Biochemist: The target is an ABM domain-containing protein from Saccharomonospora viridis, with this sequence: MEIRAIAEMRIKPGVEIATVVECARQISSRAEEQDSATIAHNYYVDANRRLLVAHEHYEDSEAMIAHLNNMDPDVTQTLMSSVEVLSMRIFGKVSDELREMLTDFGSPSSSISSVGFTRR

The starting minibinder is: SEDARILSKMVNQGDPTSKGFALLFLRQQQRKALEKIEEKEASSSVKEKFKKYIELIKEFKKADLGNEKEAAKKILKVLIEIKKELSQ

The two are predicted to dock like this:
């Protein structure tokens, strides 16, 4: 089952928004180049509200695990030190292995029921 | 060191997401060290430090926010020792 994630972040006062956008660009670009089972890894910025939102889409739990294991720790640290995480939510059937990995992250909420469609 | 900078900054955030990325970094270093230990037929000294590193990660995961910095310092010390010995 495909996995989707939404992470909402507030950009800390005094941090240049351009610095955060560059971190997001590097994370997204690396995933596009190296994480073939990551379907999408998009960032959306509202500069006036200093809000950064990540929309992530993976083929399955294994794809999300692979993406997490391949992230650049220096870029990731720079992003994490620049923002306050407001929420993170996971959608889809999380495997036992991914669930175990997510315990390291405080076990963010997950949802497995879905209704709807995706137009091709 | 660069490892010290990365780990310290992630731990100092104090939120669960940053702690998760700190753990991910430490497990990445674990995999890299294990590969070198097997490749080089590393000494029993390095192997014992590697076992200690794994146990310290478990302690860090269990640590309360007030104790995470101390736990991270212990892990970093052992990691530096392992990397130094593996570079010889």
């Amino acid at each position: 089952m495909e996995i989707r994630a939404i992470a909402e972040m507030r950009i800390k006062p005094g941090v240049e928004i351009a610095t955060v956008v560059e971190c997001a660009r590097q994370i997204s670009s690396r995933a596009e180049e190296q994480d073939s089972a990551t379907i999408a890894h998009n960032y959306y910025v509202d500069a006036n509200r200093r809000l950064l939102v990540a929309h992530e889409h993976y083929e399955d739990s294994e794809a999300m695990i692979a993406h997490l294991n391949n992230m650049d720790p220096d870029v990731t640290q720079t992003l994490m030190s620049s923002v306050e995480v407001l929420s993170m939510r996971i959608f889809g059937k999380v495997s036992d292995e991914l669930r175990e990995m997510l315990t390291d992250f405080g076990s963010p909420s997950s949802s497995i029921s879905s209704v709807g469609f995706t137009r091709r | 060191s660069e490892d010290a900078r990365i780990l310290s900054k992630m731990v100092n955030q104090g939120d669960p997401t940053s702690k998760g990325f700190a753990l991910l970094f430490l497990r990445q270093q674990q995999r890299k060290a294990l590969e070198k230990i097997e490749e080089k037929e590393a000494s029993s000294s390095v192997k014992e430090k590697f076992k200690k590193y794994i146990e310290l990660i478990k302690e860090f995961k269990k640590a309360d926010l007030g104790n995470e910095k101390e736990a991270a310092k212990k892990i970093l010390k052992v990691l530096i020792e392992i990397k130094k010995e593996l570079s010889q």

Structural biologist: All the structures and changes in binding discussed here come from computation, not measurement.

Biochemist: Round one is L24V, in the binder's second helix, where leucine rests against target L68 and N69. What happens?

Structural biologist: It is predicted to be advantageous, and the variant becomes the parent, the best design so far. Valine meets target F105 instead. Binder F21 gains target L68, binder Q28 hydrogen-bonds to the backbone of target M71, and binder K61 pairs with target E100. The shorter side chain probably lets the helix settle more snugly.

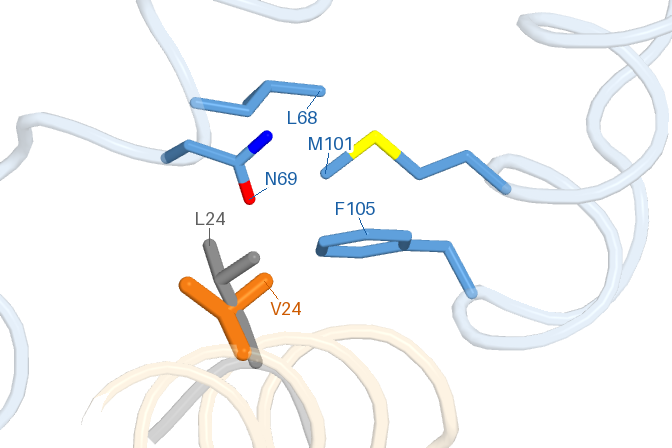
L24V near target L68, N69, M101 and F105, with the old side chain gray, the new one orange and target residues blue. Each close-up shows one of several predicted models, with close polar atoms joined by dashes; some don't hold up in repeat predictions, and the text doesn't count them.

Biochemist: What about K9G? That first-helix lysine lies against target Q77.

Structural biologist: This is predicted to be advantageous too, so it joins the parent. Glycine only grazes Q77, and no new contact explains the gain. Perhaps the long, charged lysine was awkward there.

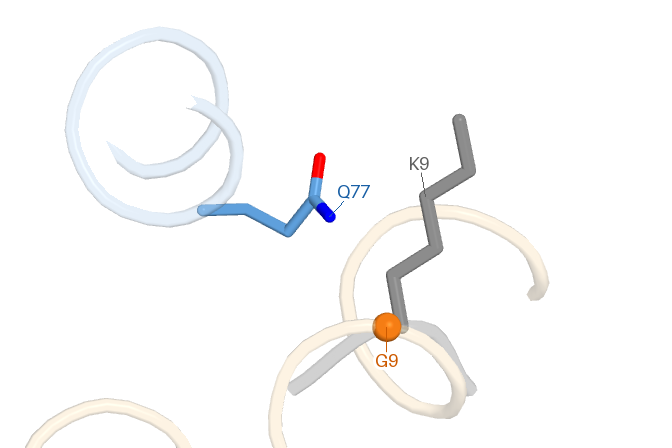
K9G beside target Q77.

Biochemist: R31M replaces a second-helix arginine that just brushes target N69.

Structural biologist: The mutation is predicted to be tolerated, and the parent stays. Methionine makes no lasting target contact, but there was apparently little to lose.

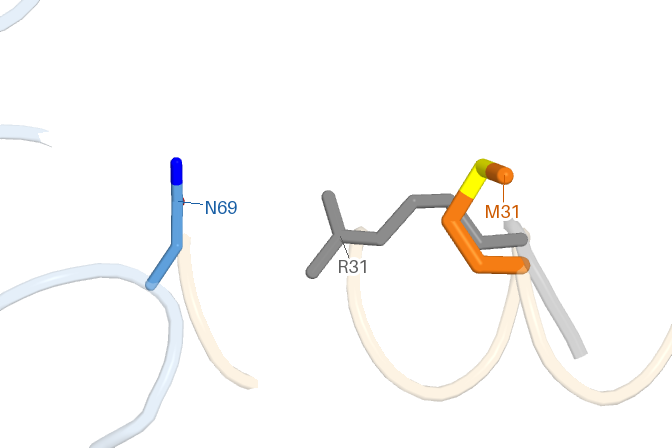
R31M near target N69.

Biochemist: And T17A, in the same helix, where threonine touches target M80 and V85?

Structural biologist: Predicted to be tolerated, without displacing the parent. Alanine keeps the contact with V85, so the rest of the threonine seems dispensable.

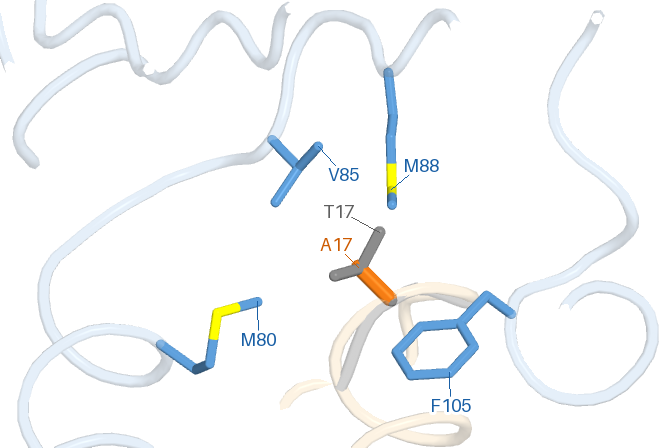
T17A with target M80, V85, M88 and F105.

Biochemist: I80D puts a charge in the binder's fourth helix, at a position with no stable target contact.

Structural biologist: Even this sharp change of chemistry is predicted to be tolerated, though it is not kept. Aspartate also stays clear of the target, which probably explains the indifference.

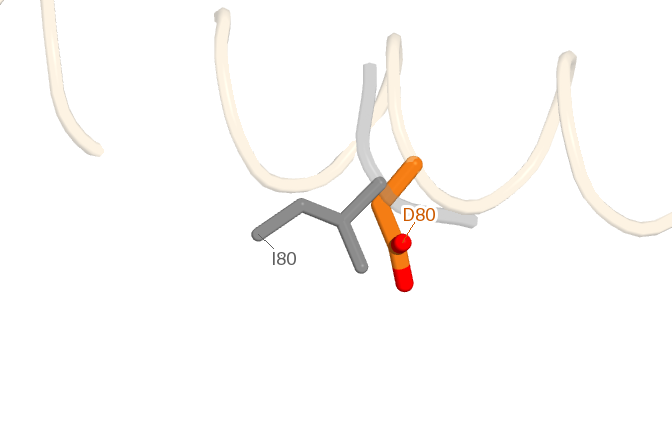
Binder I80D, with no target residue close enough to draw.

Biochemist: Now G9A, G20A, F21I and K61Y come together. G9 grazes target Q77, and G20 shares a backbone hydrogen bond with target D104. F21 nestles among target L68, M71, T76, M80 and F105. K61, in the third helix, forms salt bridges with target E100 and D104 and a hydrogen bond with T103.

Structural biologist: The set is predicted to be severely damaging and is dropped. No reliable binding arrangement emerges. Alanine might crowd the close backbone approach, isoleucine might underfill the hydrophobic site, and tyrosine cannot form salt bridges, but their effects can't be separated.

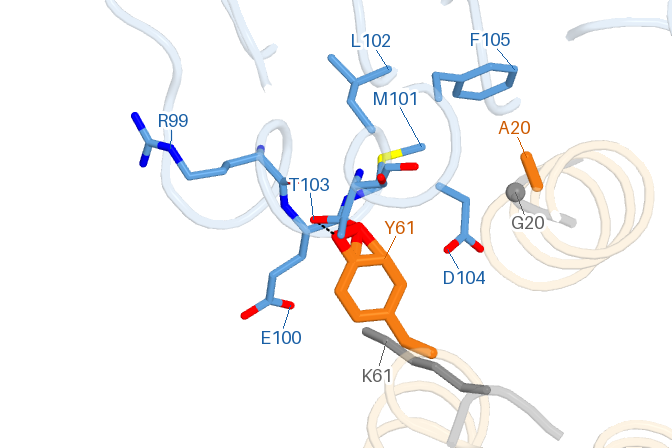
K61Y and G20A beside target residues R99 through F105.

Biochemist: What of D15L, P16R, F21W and Q28L? Loop residue D15 skims target M80 and V85, and P16 skims target D104, F105 and G106. F21 occupies its hydrophobic site, and Q28 hydrogen-bonds to the target backbone at N69 and M71.

Structural biologist: Together they are predicted to be very damaging, so the parent stands. The binder's placement is too uncertain to read contacts from. Tryptophan may be too bulky, and leucine cannot make glutamine's hydrogen bonds, but no single mutation can be blamed.

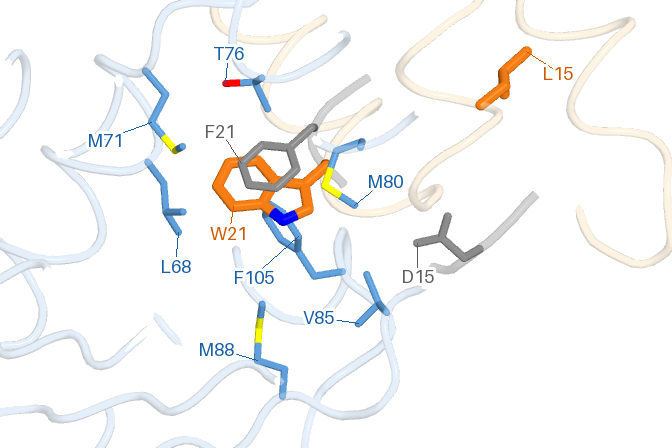
F21W and D15L overlaid on the parent's pose, with target L68, M71, T76, M80, V85, M88 and F105.

Biochemist: R31N revisits the arginine at the edge of target N69.

Structural biologist: Asparagine is predicted to be tolerated and is not carried forward. It has no steady target contact, and binder K61 no longer leans on target T103, seemingly at little cost.

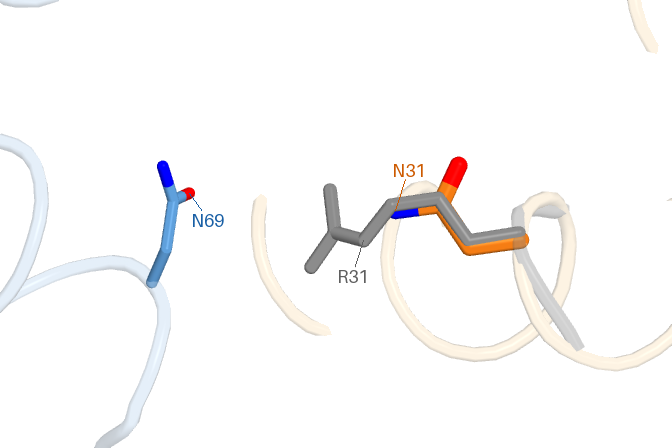
R31N near target N69.

Biochemist: How does F21S fare alone? The ring sits among target L68, M71, T76, M80 and F105.

Structural biologist: That single mutation is predicted to be highly damaging, and phenylalanine stays. Serine makes only glancing contact with T76, M80 and F105. A small polar group probably leaves this largely hydrophobic site unfilled, which suggests F21 is an anchor.

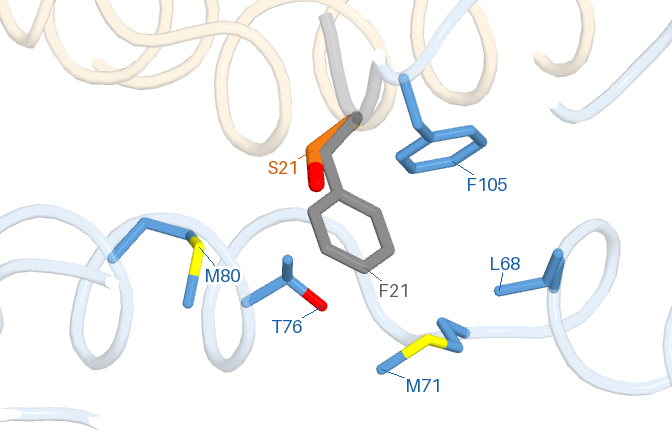
F21S amid target L68, M71, T76, M80 and F105.

Biochemist: One helical turn along is F25N, where the phenylalanine lies against target P73.

Structural biologist: It is predicted to be damaging, though less so than F21S, and is discarded. Asparagine hardly reaches P73. Binder M10 shifts from target P73 to M80, and binder Q28 loses its hydrogen bond to target M71. Aromatic rings stack well on proline, and this one may also steady its neighbors.

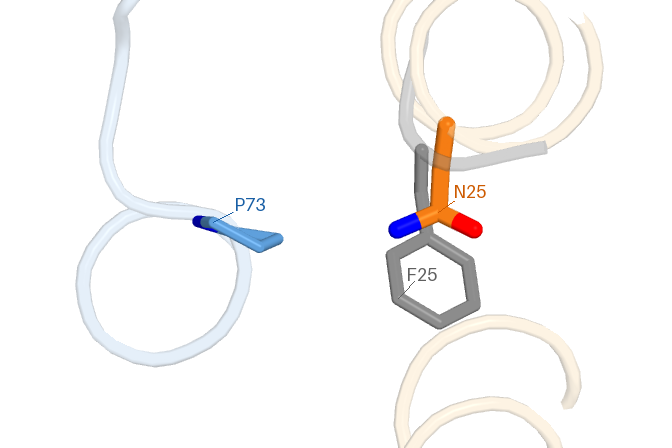
F25N beside target P73.

Biochemist: Next come M10L, T17A, K61R and I75A. M10 contacts target P73, T76 and Q77, and T17 contacts target M80 and V85. K61 engages target E100, T103 and D104, while I75, in the fourth helix, has no regular target partner.

Structural biologist: The combination is predicted to be advantageous, and all four enter the parent. L10 lies against target Q77 and M80, A17 lightly touches target M80, V85, M88 and F105, and A75 stays off the interface. R61 keeps the T103 hydrogen bond and D104 salt bridge, but not the bridge to E100. Leucine may suit the nonpolar M80, and arginine the acidic D104. Still, none can be credited individually, and T17A alone made little difference.

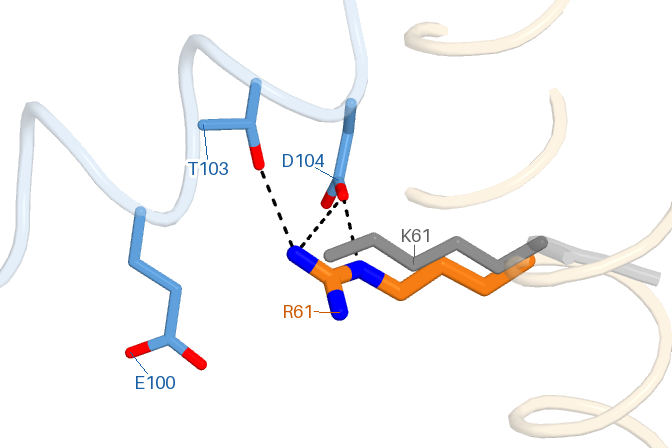
K61R with target E100, T103 and D104.

Biochemist: S87G changes a serine near the binder's C-terminus that makes no consistent target contact.

Structural biologist: The swap is predicted to be tolerated, leaving the parent as it is. Glycine makes no contact either, and extra flexibility at a helix end probably matters little.

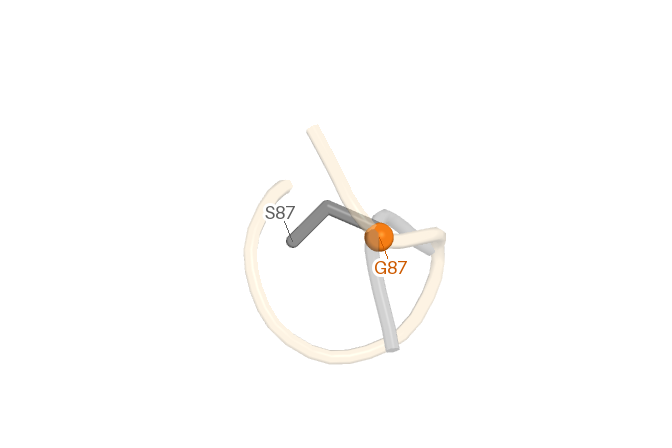
Binder S87G, with no target residue near enough to show.

Biochemist: Take R5S, L10R, P16I and L23R. R5 forms a salt bridge with target D74 and a hydrogen bond with Q77. L10 touches target Q77 and M80, P16 skims target D104 through G106, and L23 rests on target D104.

Structural biologist: This group is predicted to be heavily damaging and is set aside. It yields no trustworthy model of the complex. Losing the salt bridge or forcing charges into packed positions could be responsible, but this round cannot say which.

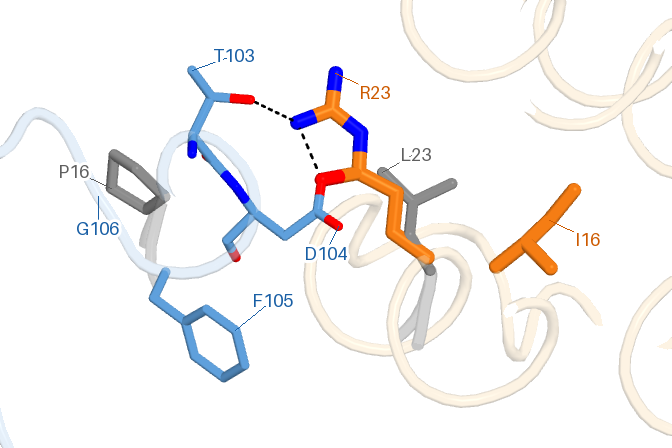
L23R and P16I near target T103, D104, F105 and G106.

Biochemist: And P16M by itself? The proline opens the second helix, in faint contact with target D104, F105 and G106.

Structural biologist: Methionine is predicted to be tolerated, and the parent keeps proline. The new side chain lies against G106, while binder R61 trades its hydrogen bond to target T103 for a salt bridge with E100. Those changes may roughly cancel.

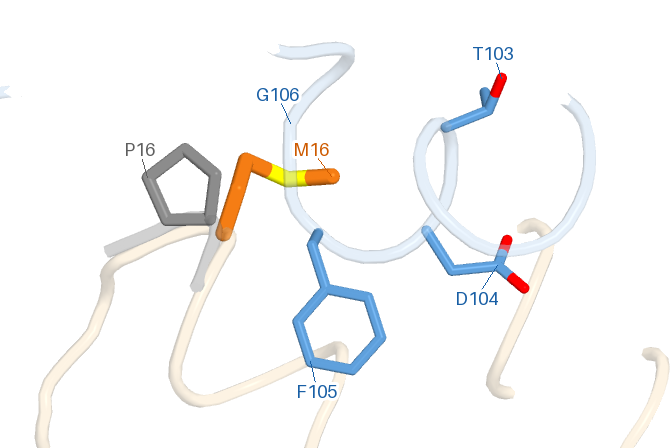
P16M alongside target T103, D104, F105 and G106.

Biochemist: A17F puts a ring where alanine lightly touches target M80, V85, M88 and F105.

Structural biologist: The larger residue is predicted to be tolerated, but is not adopted. It sits firmly against V85, M88 and F105, while binder Q13 loses its hydrogen bond to target K12. The site seems to accept various sizes without rewarding bulk.

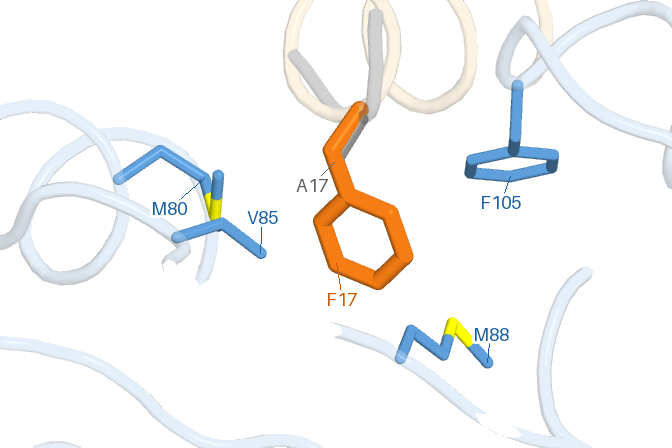
A17F with target M80, V85, M88 and F105.

Biochemist: R31M comes up again on the current parent, whose arginine still only brushes target N69.

Structural biologist: This time it is predicted to be strongly damaging, so arginine remains. Methionine also brushes N69, but binder R27 switches its salt bridge from target D104 to E97, and binder R61 loses its hydrogen bond to target T103. A looser hold around D104 may contribute, though the contacts at position 31 don't explain the drop. A mutation tolerated in one parent need not be tolerated in another.

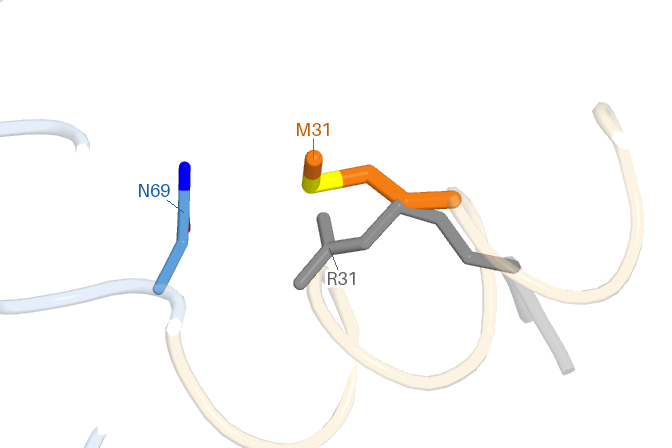
R31M in the current parent, near target N69.

Biochemist: Which design comes out best overall?

Structural biologist: The one carrying K9G, M10L, T17A, L24V, K61R and I75A. It is predicted to bind far better than the starting design, with a confidently modelled interface. Its sequence is: SEDARILSGLVNQGDPASKGFALVFLRQQQRKALEKIEEKEASSSVKEKFKKYIELIKEFRKADLGNEKEAAKKALKVLIEIKKELSQ

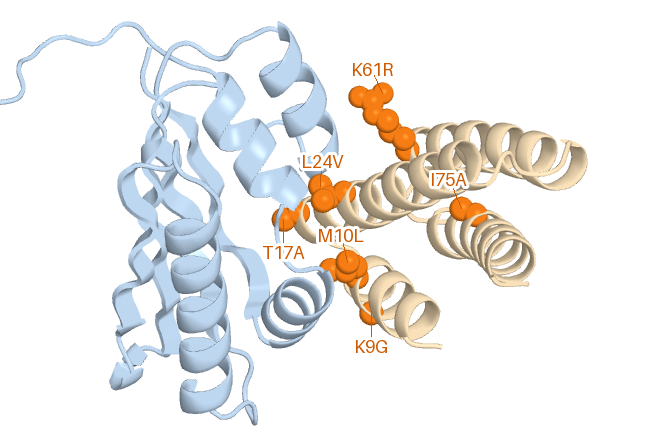
The final complex, with the target pale blue, the binder pale orange and side chains that differ from the start as orange spheres.

Biochemist: So what does this target want from a binder?

Structural biologist: The predictions favor a hydrophobic center on the binder's second helix: F21 among target L68, M71, T76, M80 and F105, F25 against target P73, and the compact V24 beside target F105. On the first helix, they prefer glycine to lysine at position 9, and the best design has nonpolar I6 and L10 covering target P73 and M80, respectively.

Polar contacts surround that center. Binder R5 pairs with target D74, while binder R27 and R61 pair with target D104, which also meets the backbone of binder G20. Binder Q13 hydrogen-bonds to target K12, and binder Q28 to the target backbone at N69 and M71. These appear in the best model, though their individual worth is untested.

Binder positions 16, 17, 80 and 87 look more forgiving. The predictions argue against smaller polar residues at 21 or 25, against methionine at 31 in the final design, and against disrupting several established contacts at once.